# Editing a minibinder against a Seleniivibrio anti-sigma factor antagonist

Target, the anti-sigma factor antagonist from Seleniivibrio: MAFNSETIVFGEKNVEVLYPMHEIDSYNGDEIKTHIKSSIDSSDAVIINCSRVTYLNSSGLRELIQILKNMRDLNKPLYLTSVNEDIMKVFKSTNLNRLFNIHDTNDDAMRYII

Starting binder: MSEELRREYEEIRREYEEVKRRMLESSDEEVKRAFRDGRQAMGWARVFLQSDLDPDDKRLGFEGARRQIEEWRRLLEEVERR

The predicted pose of the binder on its target:
């Protein structure tokens, strides 16, 4: 299942924004990791915009944590944006919201990149 | 470090299973709904434990599971008082 992406130039920073669709699981998590690997050298940050994501399971969480760890190893920030209310309830109840940098919109996340 | 974290996890898991049993035995609709909403907490905590995250981040998952257990205990007490 393909997803859209875009590179946003903000000041002197390049931000790679990914738009996964439907669910985050082991399959599209691998596609996200591959995309990030191909773009990370030229990017200062990654935003995963969840506006089209309706479901997250434990396989998807495992993939997101791996992506987070990879970004930390590179000392580059990872943001999640536009997480719907149902998923946000799960994030809050499980402390995932304390693990990930979550903002309402891409613009909100970009305030922290500068 | 992993033996200490492993022991912390197993203590939480033991508590979780005890409270889960009480939740499953209840016929109260609010208890049934709360169980469905929170029953994945230990699965999520296990993902934290098995990850490459540092110990402090793994303990965030443990804190989440502990909070779920406490919320369930409070609900069970409230229902028993009705």
């Amino acid at each position: 299942m393909a997803f859209n992406s875009e590179t946003i130039v903000f000041g002197e920073k390049n931000v790679e924004v990914l738009y996964p669709m439907h669910e985050i699981d082991s399959y599209n998590g691998d596609e996200i990791k591959t995309h990030i690997k191909s773009s990370i050298d030229s990017s200062d940050a990654v935003i995963i915009n969840c506006s089209r994501v309706t479901y997250l399971n434990s396989s998807g969480l495992r993939e997101l944590i791996q992506i987070l760890k990879n970004m930390r190893d590179l000392n580059k920030p990872l943001y999640l944006t536009s997480v719907n209310e149902d998923i946000m309830k799960v994030f809050k109840s499980t402390n995932l919201n304390r693990l990930f940098n979550i903002h309402d919109t891409n613009d909100d996340a970009m305030r922290y990149i500068i | 470090m992993s033996e200490e974290l492993r022991r912390e996890y197993e203590e939480i898991r033991r508590e979780y299973e005890e409270v889960k049993r009480r939740m499953l035995e209840s016929s109260d609709e609010e208890v049934k709904r709360a169980f469905r909403d929170g029953r994945q907490a230990m699965g999520w905590a296990r993902v934290f434990l098995q990850s490459d995250l540092d110990p402090d981040d793994k303990r965030l998952g443990f804190e989440g599971a502990r909070r779920q257990i406490e919320e369930w205990r409070r609900l069970l007490e409230e229902v028993e008082r009705r």

All structures and binding outcomes here are computed predictions, with no measurements behind them.

## Leu60→Glu/Arg67→Glu

Problem: Hypothetically, would Leu60→Glu/Arg67→Glu make the starting binder worse or better?

Solution: Worse, by prediction. In binder helix 3, Glu60 keeps leucine's backbone hydrogen bond to target Asn95 and forms a salt bridge with target Arg98. Glu67 loses arginine's hydrogen bonds to target Lys92, Ser93 and Asn95, and binder Glu63 loses its own bridge to Arg98. The new charge pair may simply replace an existing one.

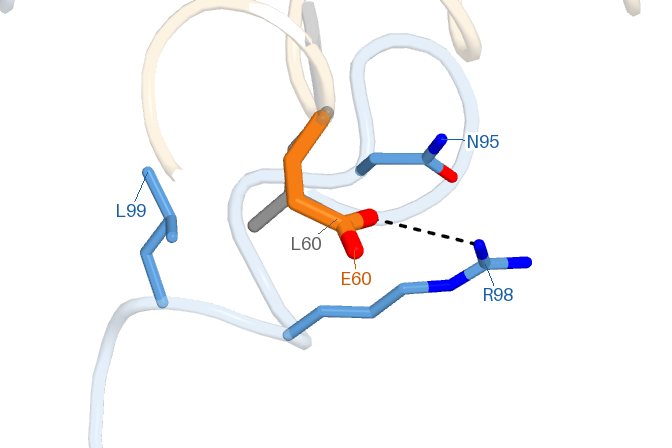
Leu60→Glu beside target Asn95, Arg98 and Leu99, with the old side chain gray, the new one orange and target residues blue. Dashes in these pictures mark polar contacts in a single prediction; only those that persist from model to model count as bonds in the text.

## Leu53→Asn/Arg67→Ile

Problem: True or false: Leu53→Asn/Arg67→Ile would boost predicted affinity.

Solution: False; predicted affinity falls sharply. In the running best, loop residue Leu53 rests against target Ile65 and Leu99. Polar asparagine suits that greasy patch poorly, and isoleucine cannot reproduce Arg67's hydrogen bonds. Either could matter, but the mutant cannot be placed reliably on the target.

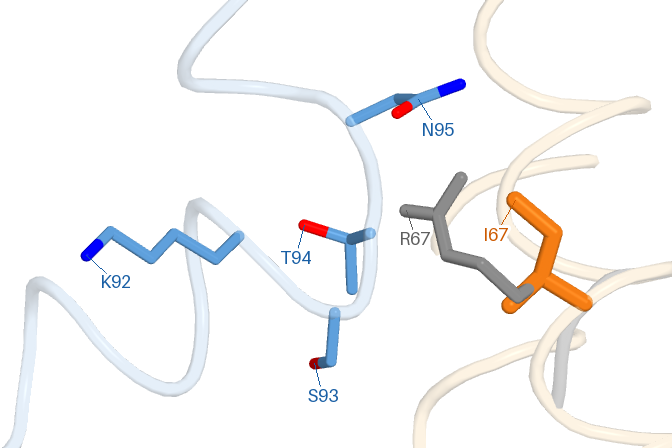
Arg67→Ile overlaid on the earlier pose, with target Lys92, Ser93, Thr94 and Asn95.

## Gly43→Glu/Asp57→Glu

Problem: Weaker or stronger: the binder with Gly43→Glu/Asp57→Glu?

Solution: Stronger, as modelled, and both edits enter the running best. In helix 2, Glu43 reaches target Ser58, where glycine had no steady contact. In helix 3, the longer Glu57 preserves aspartate's salt bridge to target Arg72 and its contact with target Leu99. Neither edit can be credited alone.

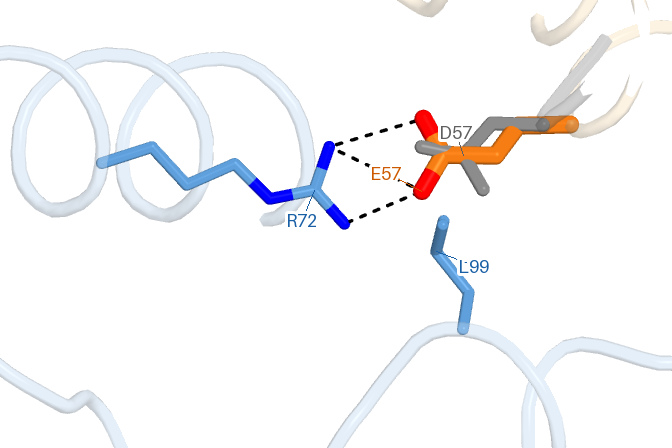
Asp57→Glu with target Arg72 and Leu99.

## Ser51→Pro

Problem: Would dropping Ser51→Pro from the panel mean missing a better binder?

Solution: No; predicted binding declines. This loop serine only grazes target Ile65, and proline makes no lasting contact. Binder Val47 and Gln50 gain contacts, while Phe48 loses target Leu61. Proline's rigid backbone may shift the adjoining end of helix 2.

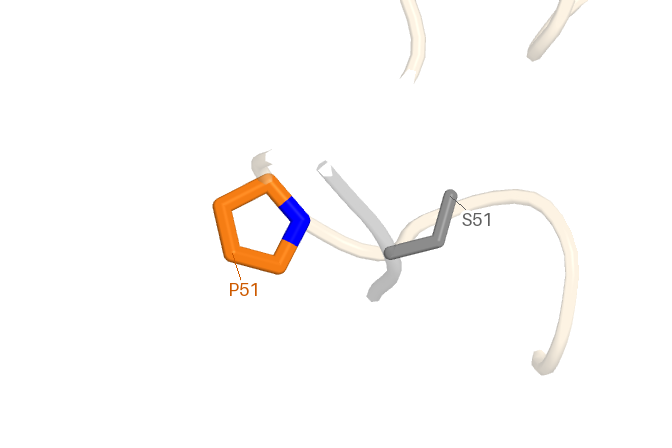
Ser51→Pro, with the old binder overlaid on the new pose and no target residue near enough to draw.

## Leu53→Arg/Glu57→Arg

Problem: Would Leu53→Arg/Glu57→Arg make binding worse or better?

Solution: Far worse, by prediction, with no dependable bound arrangement. One edit puts a charge where leucine met target Ile65 and Leu99; the other reverses the charge facing target Arg72. Both are plausible causes.

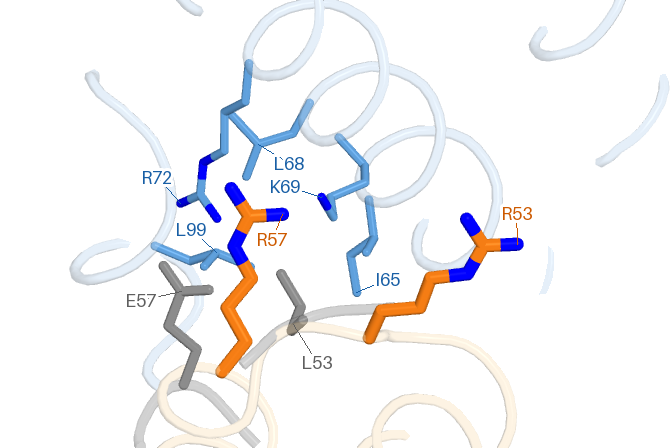
Leu53→Arg/Glu57→Arg overlaid on the earlier pose, with target Ile65, Leu68, Lys69, Arg72 and Leu99.

## Glu43→Leu/Arg67→Ile

Problem: True or false: Glu43→Leu/Arg67→Ile would raise computed affinity.

Solution: False; computed affinity goes down. Leu43 touches target Ser58 as glutamate did, while Ile67 gives up the hydrogen bonds to target Lys92, Ser93 and Asn95. Both edits bring greasy side chains to polar surroundings, and their effects cannot be separated.

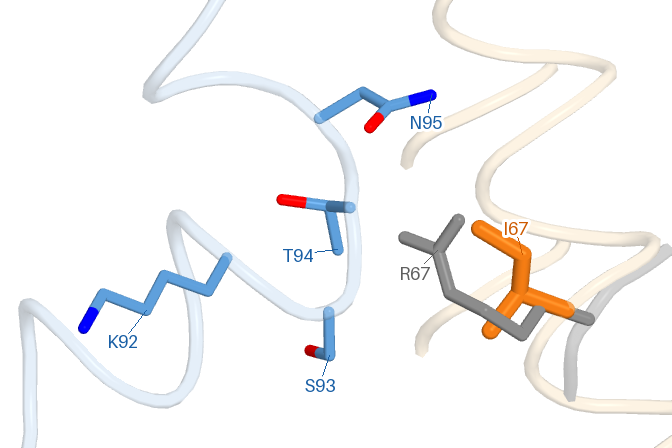
Arg67→Ile with target Lys92, Ser93, Thr94 and Asn95.

## Glu57→Lys/Leu60→Glu

Problem: Weaker or stronger: the binder with Glu57→Lys/Leu60→Glu?

Solution: Much weaker, as predicted, and the mutant's contacts are too uncertain to read. Lysine removes the acid that paired with target Arg72, while Glu60 replaces the leucine lying against target Arg98. An acid one turn along helix 3 apparently does not compensate.

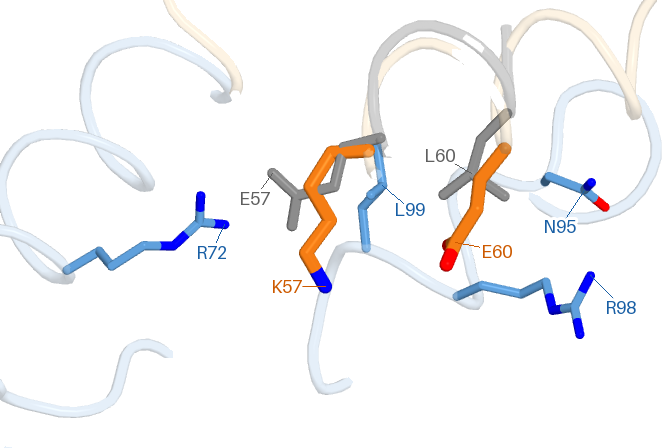
Glu57→Lys/Leu60→Glu with target Arg72, Asn95, Arg98 and Leu99.

## Trp44→Ala

Problem: Would leaving out Trp44→Ala mean missing a better binder?

Solution: Yes; it is predicted to bind better and becomes the running best. In helix 2, tryptophan touched target Leu56, Asn57, Leu61, Val90, Thr94 and Leu96, whereas alanine reaches only Thr94. However, binder Gln40 gains a hydrogen bond to the target's Leu56 backbone, and binder Asp52 a salt bridge to target Lys69. Removing the bulky ring may let the binder settle more comfortably, despite the lost contacts.

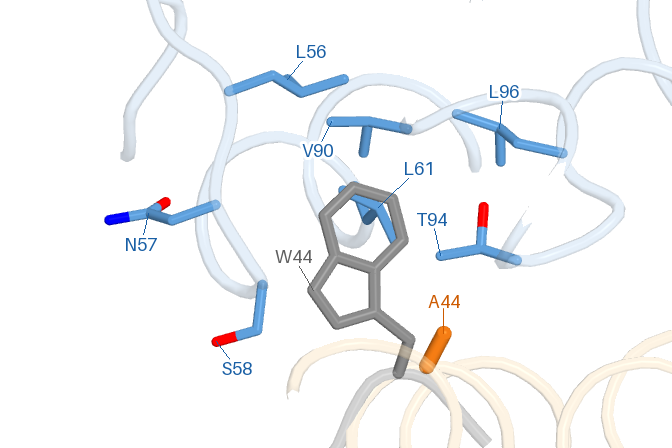
Trp44→Ala with target residues including Leu56, Leu61, Val90, Thr94 and Leu96.

## Arg67→Asn

Problem: Hypothetically, would Arg67→Asn make binding worse or better?

Solution: Neither; predicted binding is about the same, and Arg67 stays. The shorter asparagine loses the hydrogen bonds to target Lys92 and Asn95. Binder Asp52's bridge and Glu63's hydrogen bond to target Asn95 also disappear, suggesting that all these links are dispensable in this design.

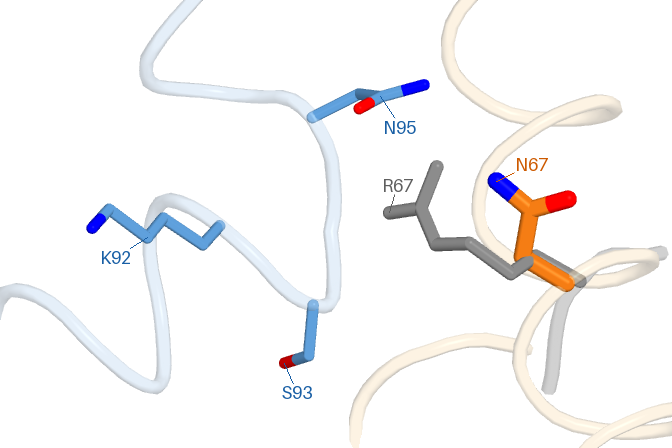
Arg67→Asn with target Lys92, Ser93 and Asn95.

## Leu60→Asn/Arg67→Lys

Problem: True or false: Leu60→Asn/Arg67→Lys would boost modelled affinity.

Solution: False; modelled affinity drops. Asn60 keeps the backbone hydrogen bond to target Asn95 but no longer lies against target Arg98. Lys67 loses arginine's hydrogen bonds and brings its positive charge near that same Arg98. Lost packing, repulsion or both may be responsible.

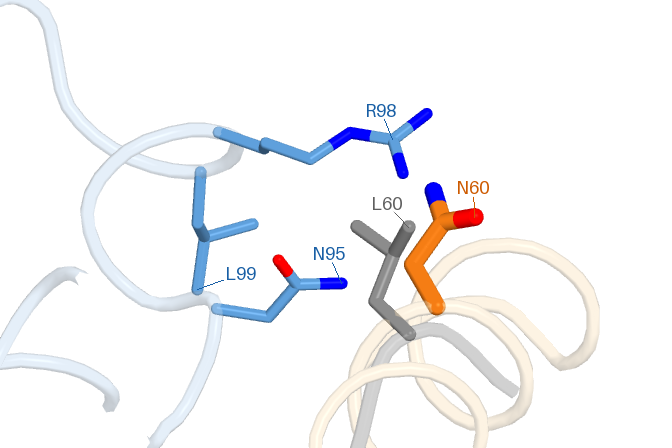
Leu60→Asn with target Asn95, Arg98 and Leu99.

## Glu57→Leu/Leu60→Glu

Problem: Weaker or stronger: the binder with Glu57→Leu/Leu60→Glu?

Solution: Far weaker, by computation. Leu57 touches target Arg72 but cannot pair with its charge, and binder Leu53 slips off target Leu99. Glu60 gains a salt bridge to target Arg98 and contact with Leu99, which seem insufficient to offset the losses.

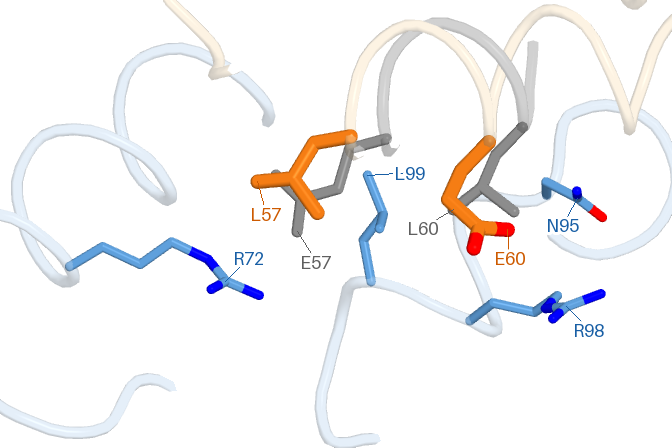
Glu57→Leu/Leu60→Glu with target Arg72, Asn95, Arg98 and Leu99.

## Glu57→Tyr

Problem: Would dropping Glu57→Tyr mean missing a better binder?

Solution: No; predicted binding declines steeply. Tyrosine still touches target Leu99 and even hydrogen-bonds to target Arg72, but the salt bridge is gone. This lone edit suggests that a bulky neutral partner cannot stand in for the acid.

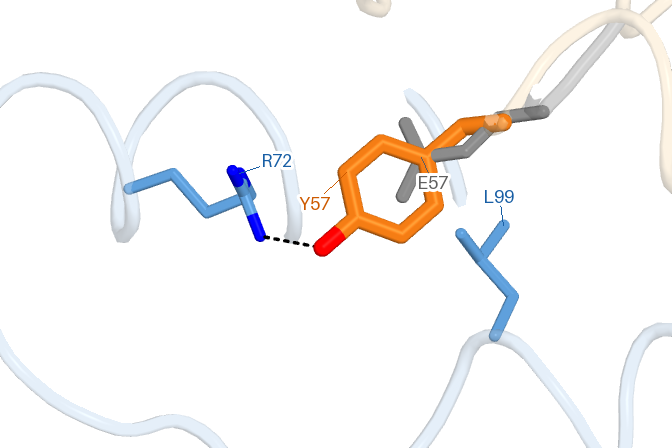
Glu57→Tyr with target Arg72 and Leu99.

## Val47→Ala/Glu57→Arg

Problem: Would Val47→Ala/Glu57→Arg make binding worse or better?

Solution: Worse, as modelled. In helix 2, Ala47 retains valine's contact with target Arg62. Arg57 still reaches target Leu99 but confronts target Arg72 with a like charge. Losing the salt bridge is the likelier cause, though the alanine may contribute.

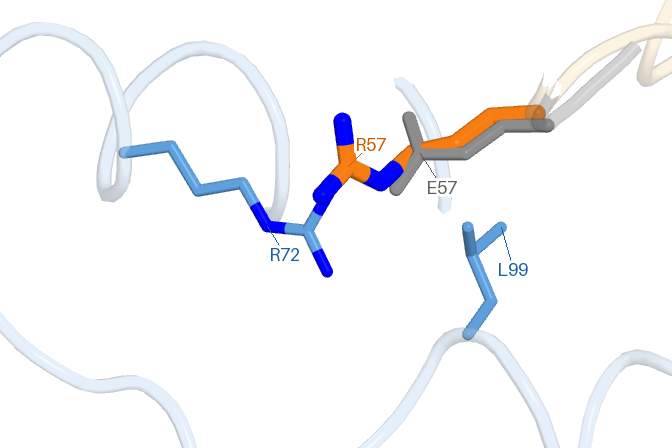
Glu57→Arg with target Arg72 and Leu99.

## Glu57→Lys/Glu63→Ala

Problem: True or false: Glu57→Lys/Glu63→Ala would raise predicted affinity.

Solution: False; predicted affinity goes down. Lys57 keeps contact with target Leu99 but loses the bridge to target Arg72. Further along helix 3, Ala63 forfeits glutamate's bridge to target Arg98 and hydrogen bond to target Asn95. Removing acids probably spoils the match to this positive surface.

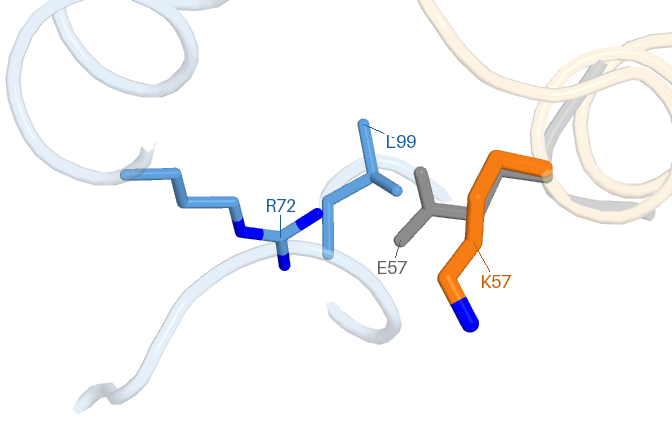
Glu57→Lys with target Arg72 and Leu99.

## Gly61→His/Glu63→Thr

Problem: Weaker or stronger: the binder with Gly61→His/Glu63→Thr?

Solution: Much weaker, by prediction, with no trustworthy placement on the target. Gly61 in helix 3 just brushes target Thr94 and may leave no room for a histidine ring. Threonine also lacks the charge that paired Glu63 with target Arg98. Either could explain the decline.

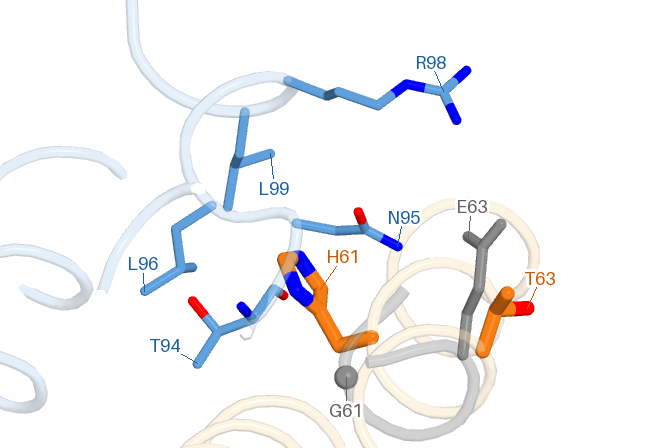
Gly61→His/Glu63→Thr with target Thr94, Asn95, Leu96, Arg98 and Leu99.

## Leu53→Lys

Problem: Would leaving out Leu53→Lys mean missing a better binder?

Solution: No; computed binding falls sharply, and no reliable complex emerges. Charged lysine replaces the loop leucine covering target Ile65 and Leu99. This lone edit suggests that the patch needs a hydrophobic partner, consistent with the asparagine and arginine mutants.

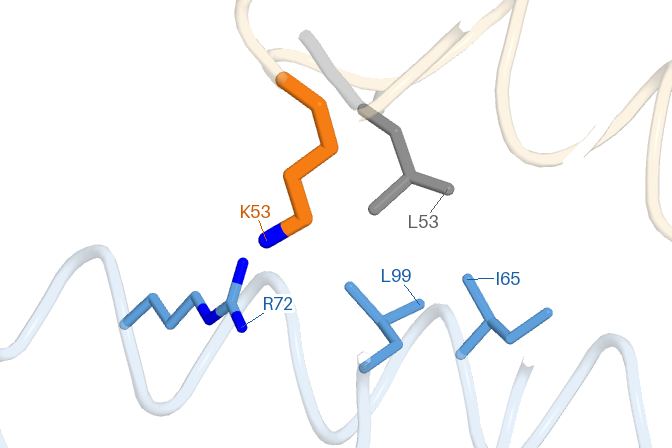
Leu53→Lys with target Ile65, Arg72 and Leu99.

## Val47→Ile

Problem: Hypothetically, would Val47→Ile make binding worse or better?

Solution: Neither; predicted binding stays about level, and Val47 remains. The larger isoleucine keeps contact with target Arg62 and adds target Ser58 and Leu61, while binder Leu53 loses target Leu99. Gain and loss may cancel.

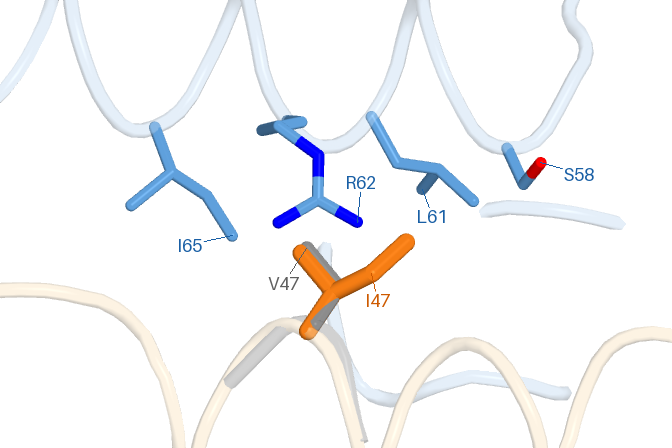
Val47→Ile with target Ser58, Leu61, Arg62 and Ile65.

## Gln40→Ile/Ala41→Asn

Problem: True or false: Gln40→Ile/Ala41→Asn would boost computed affinity.

Solution: True; computed affinity rises, and both helix 2 edits are kept. Ile40 trades glutamine's hydrogen bond to target Leu56 for packing against target Asn57, Ser58, Leu61 and Thr94. Asn41 hydrogen-bonds to target Ser93 and the Thr94 backbone, where alanine hardly reached. Binder Arg67 also regains a hydrogen bond to the target's Ser93 backbone. Packing and polar bonds may both help.

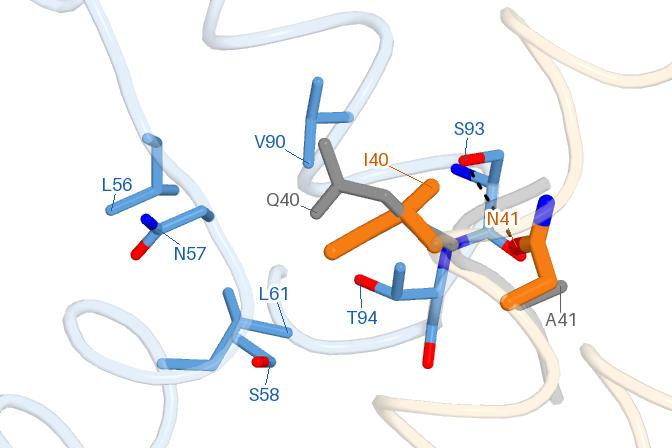
Gln40→Ile/Ala41→Asn with target residues including Leu56, Ser58, Leu61, Ser93 and Thr94.

## What this target wants

The overall best carries Gln40→Ile/Ala41→Asn/Gly43→Glu/Trp44→Ala/Asp57→Glu. It is predicted to bind far better than the starting binder, with a confidently modelled interface.

Final binder: MSEELRREYEEIRREYEEVKRRMLESSDEEVKRAFRDGRINMEAARVFLQSDLDPDEKRLGFEGARRQIEEWRRLLEEVERR

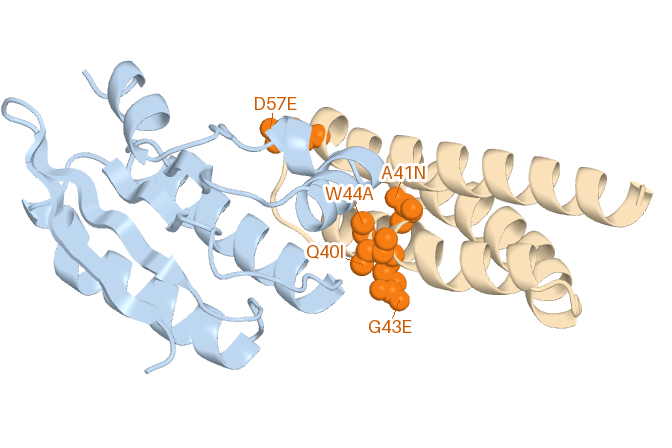
The final complex, with the target pale blue, the binder pale orange and side chains that differ from the start as orange spheres.

The predictions most clearly favor a hydrophobic leucine at binder position 53, against target Ile65 and Leu99, and an acid at 57, facing target Arg72. In helix 3 they also favor keeping Leu60 and Glu63 beside target Asn95 and Arg98, and a small Gly61, though that evidence comes from paired edits. Binder Arg67 appears less important, since asparagine is tolerated.

In helix 2, they favor alanine over tryptophan at 44, and hydrophobic Ile40 together with hydrogen-bonding Asn41 around target Thr94. Binder Glu43, against target Ser58, is supported only by paired edits, and position 47 accepts valine or isoleucine. Binder Phe48 covers target Ile65, Leu96 and Leu99, but its contribution is untested.

The predictions disfavor polar or charged residues at binder position 53, neutral or positive ones at 57, and proline at 51. Extra contacts alone do not ensure better predicted binding.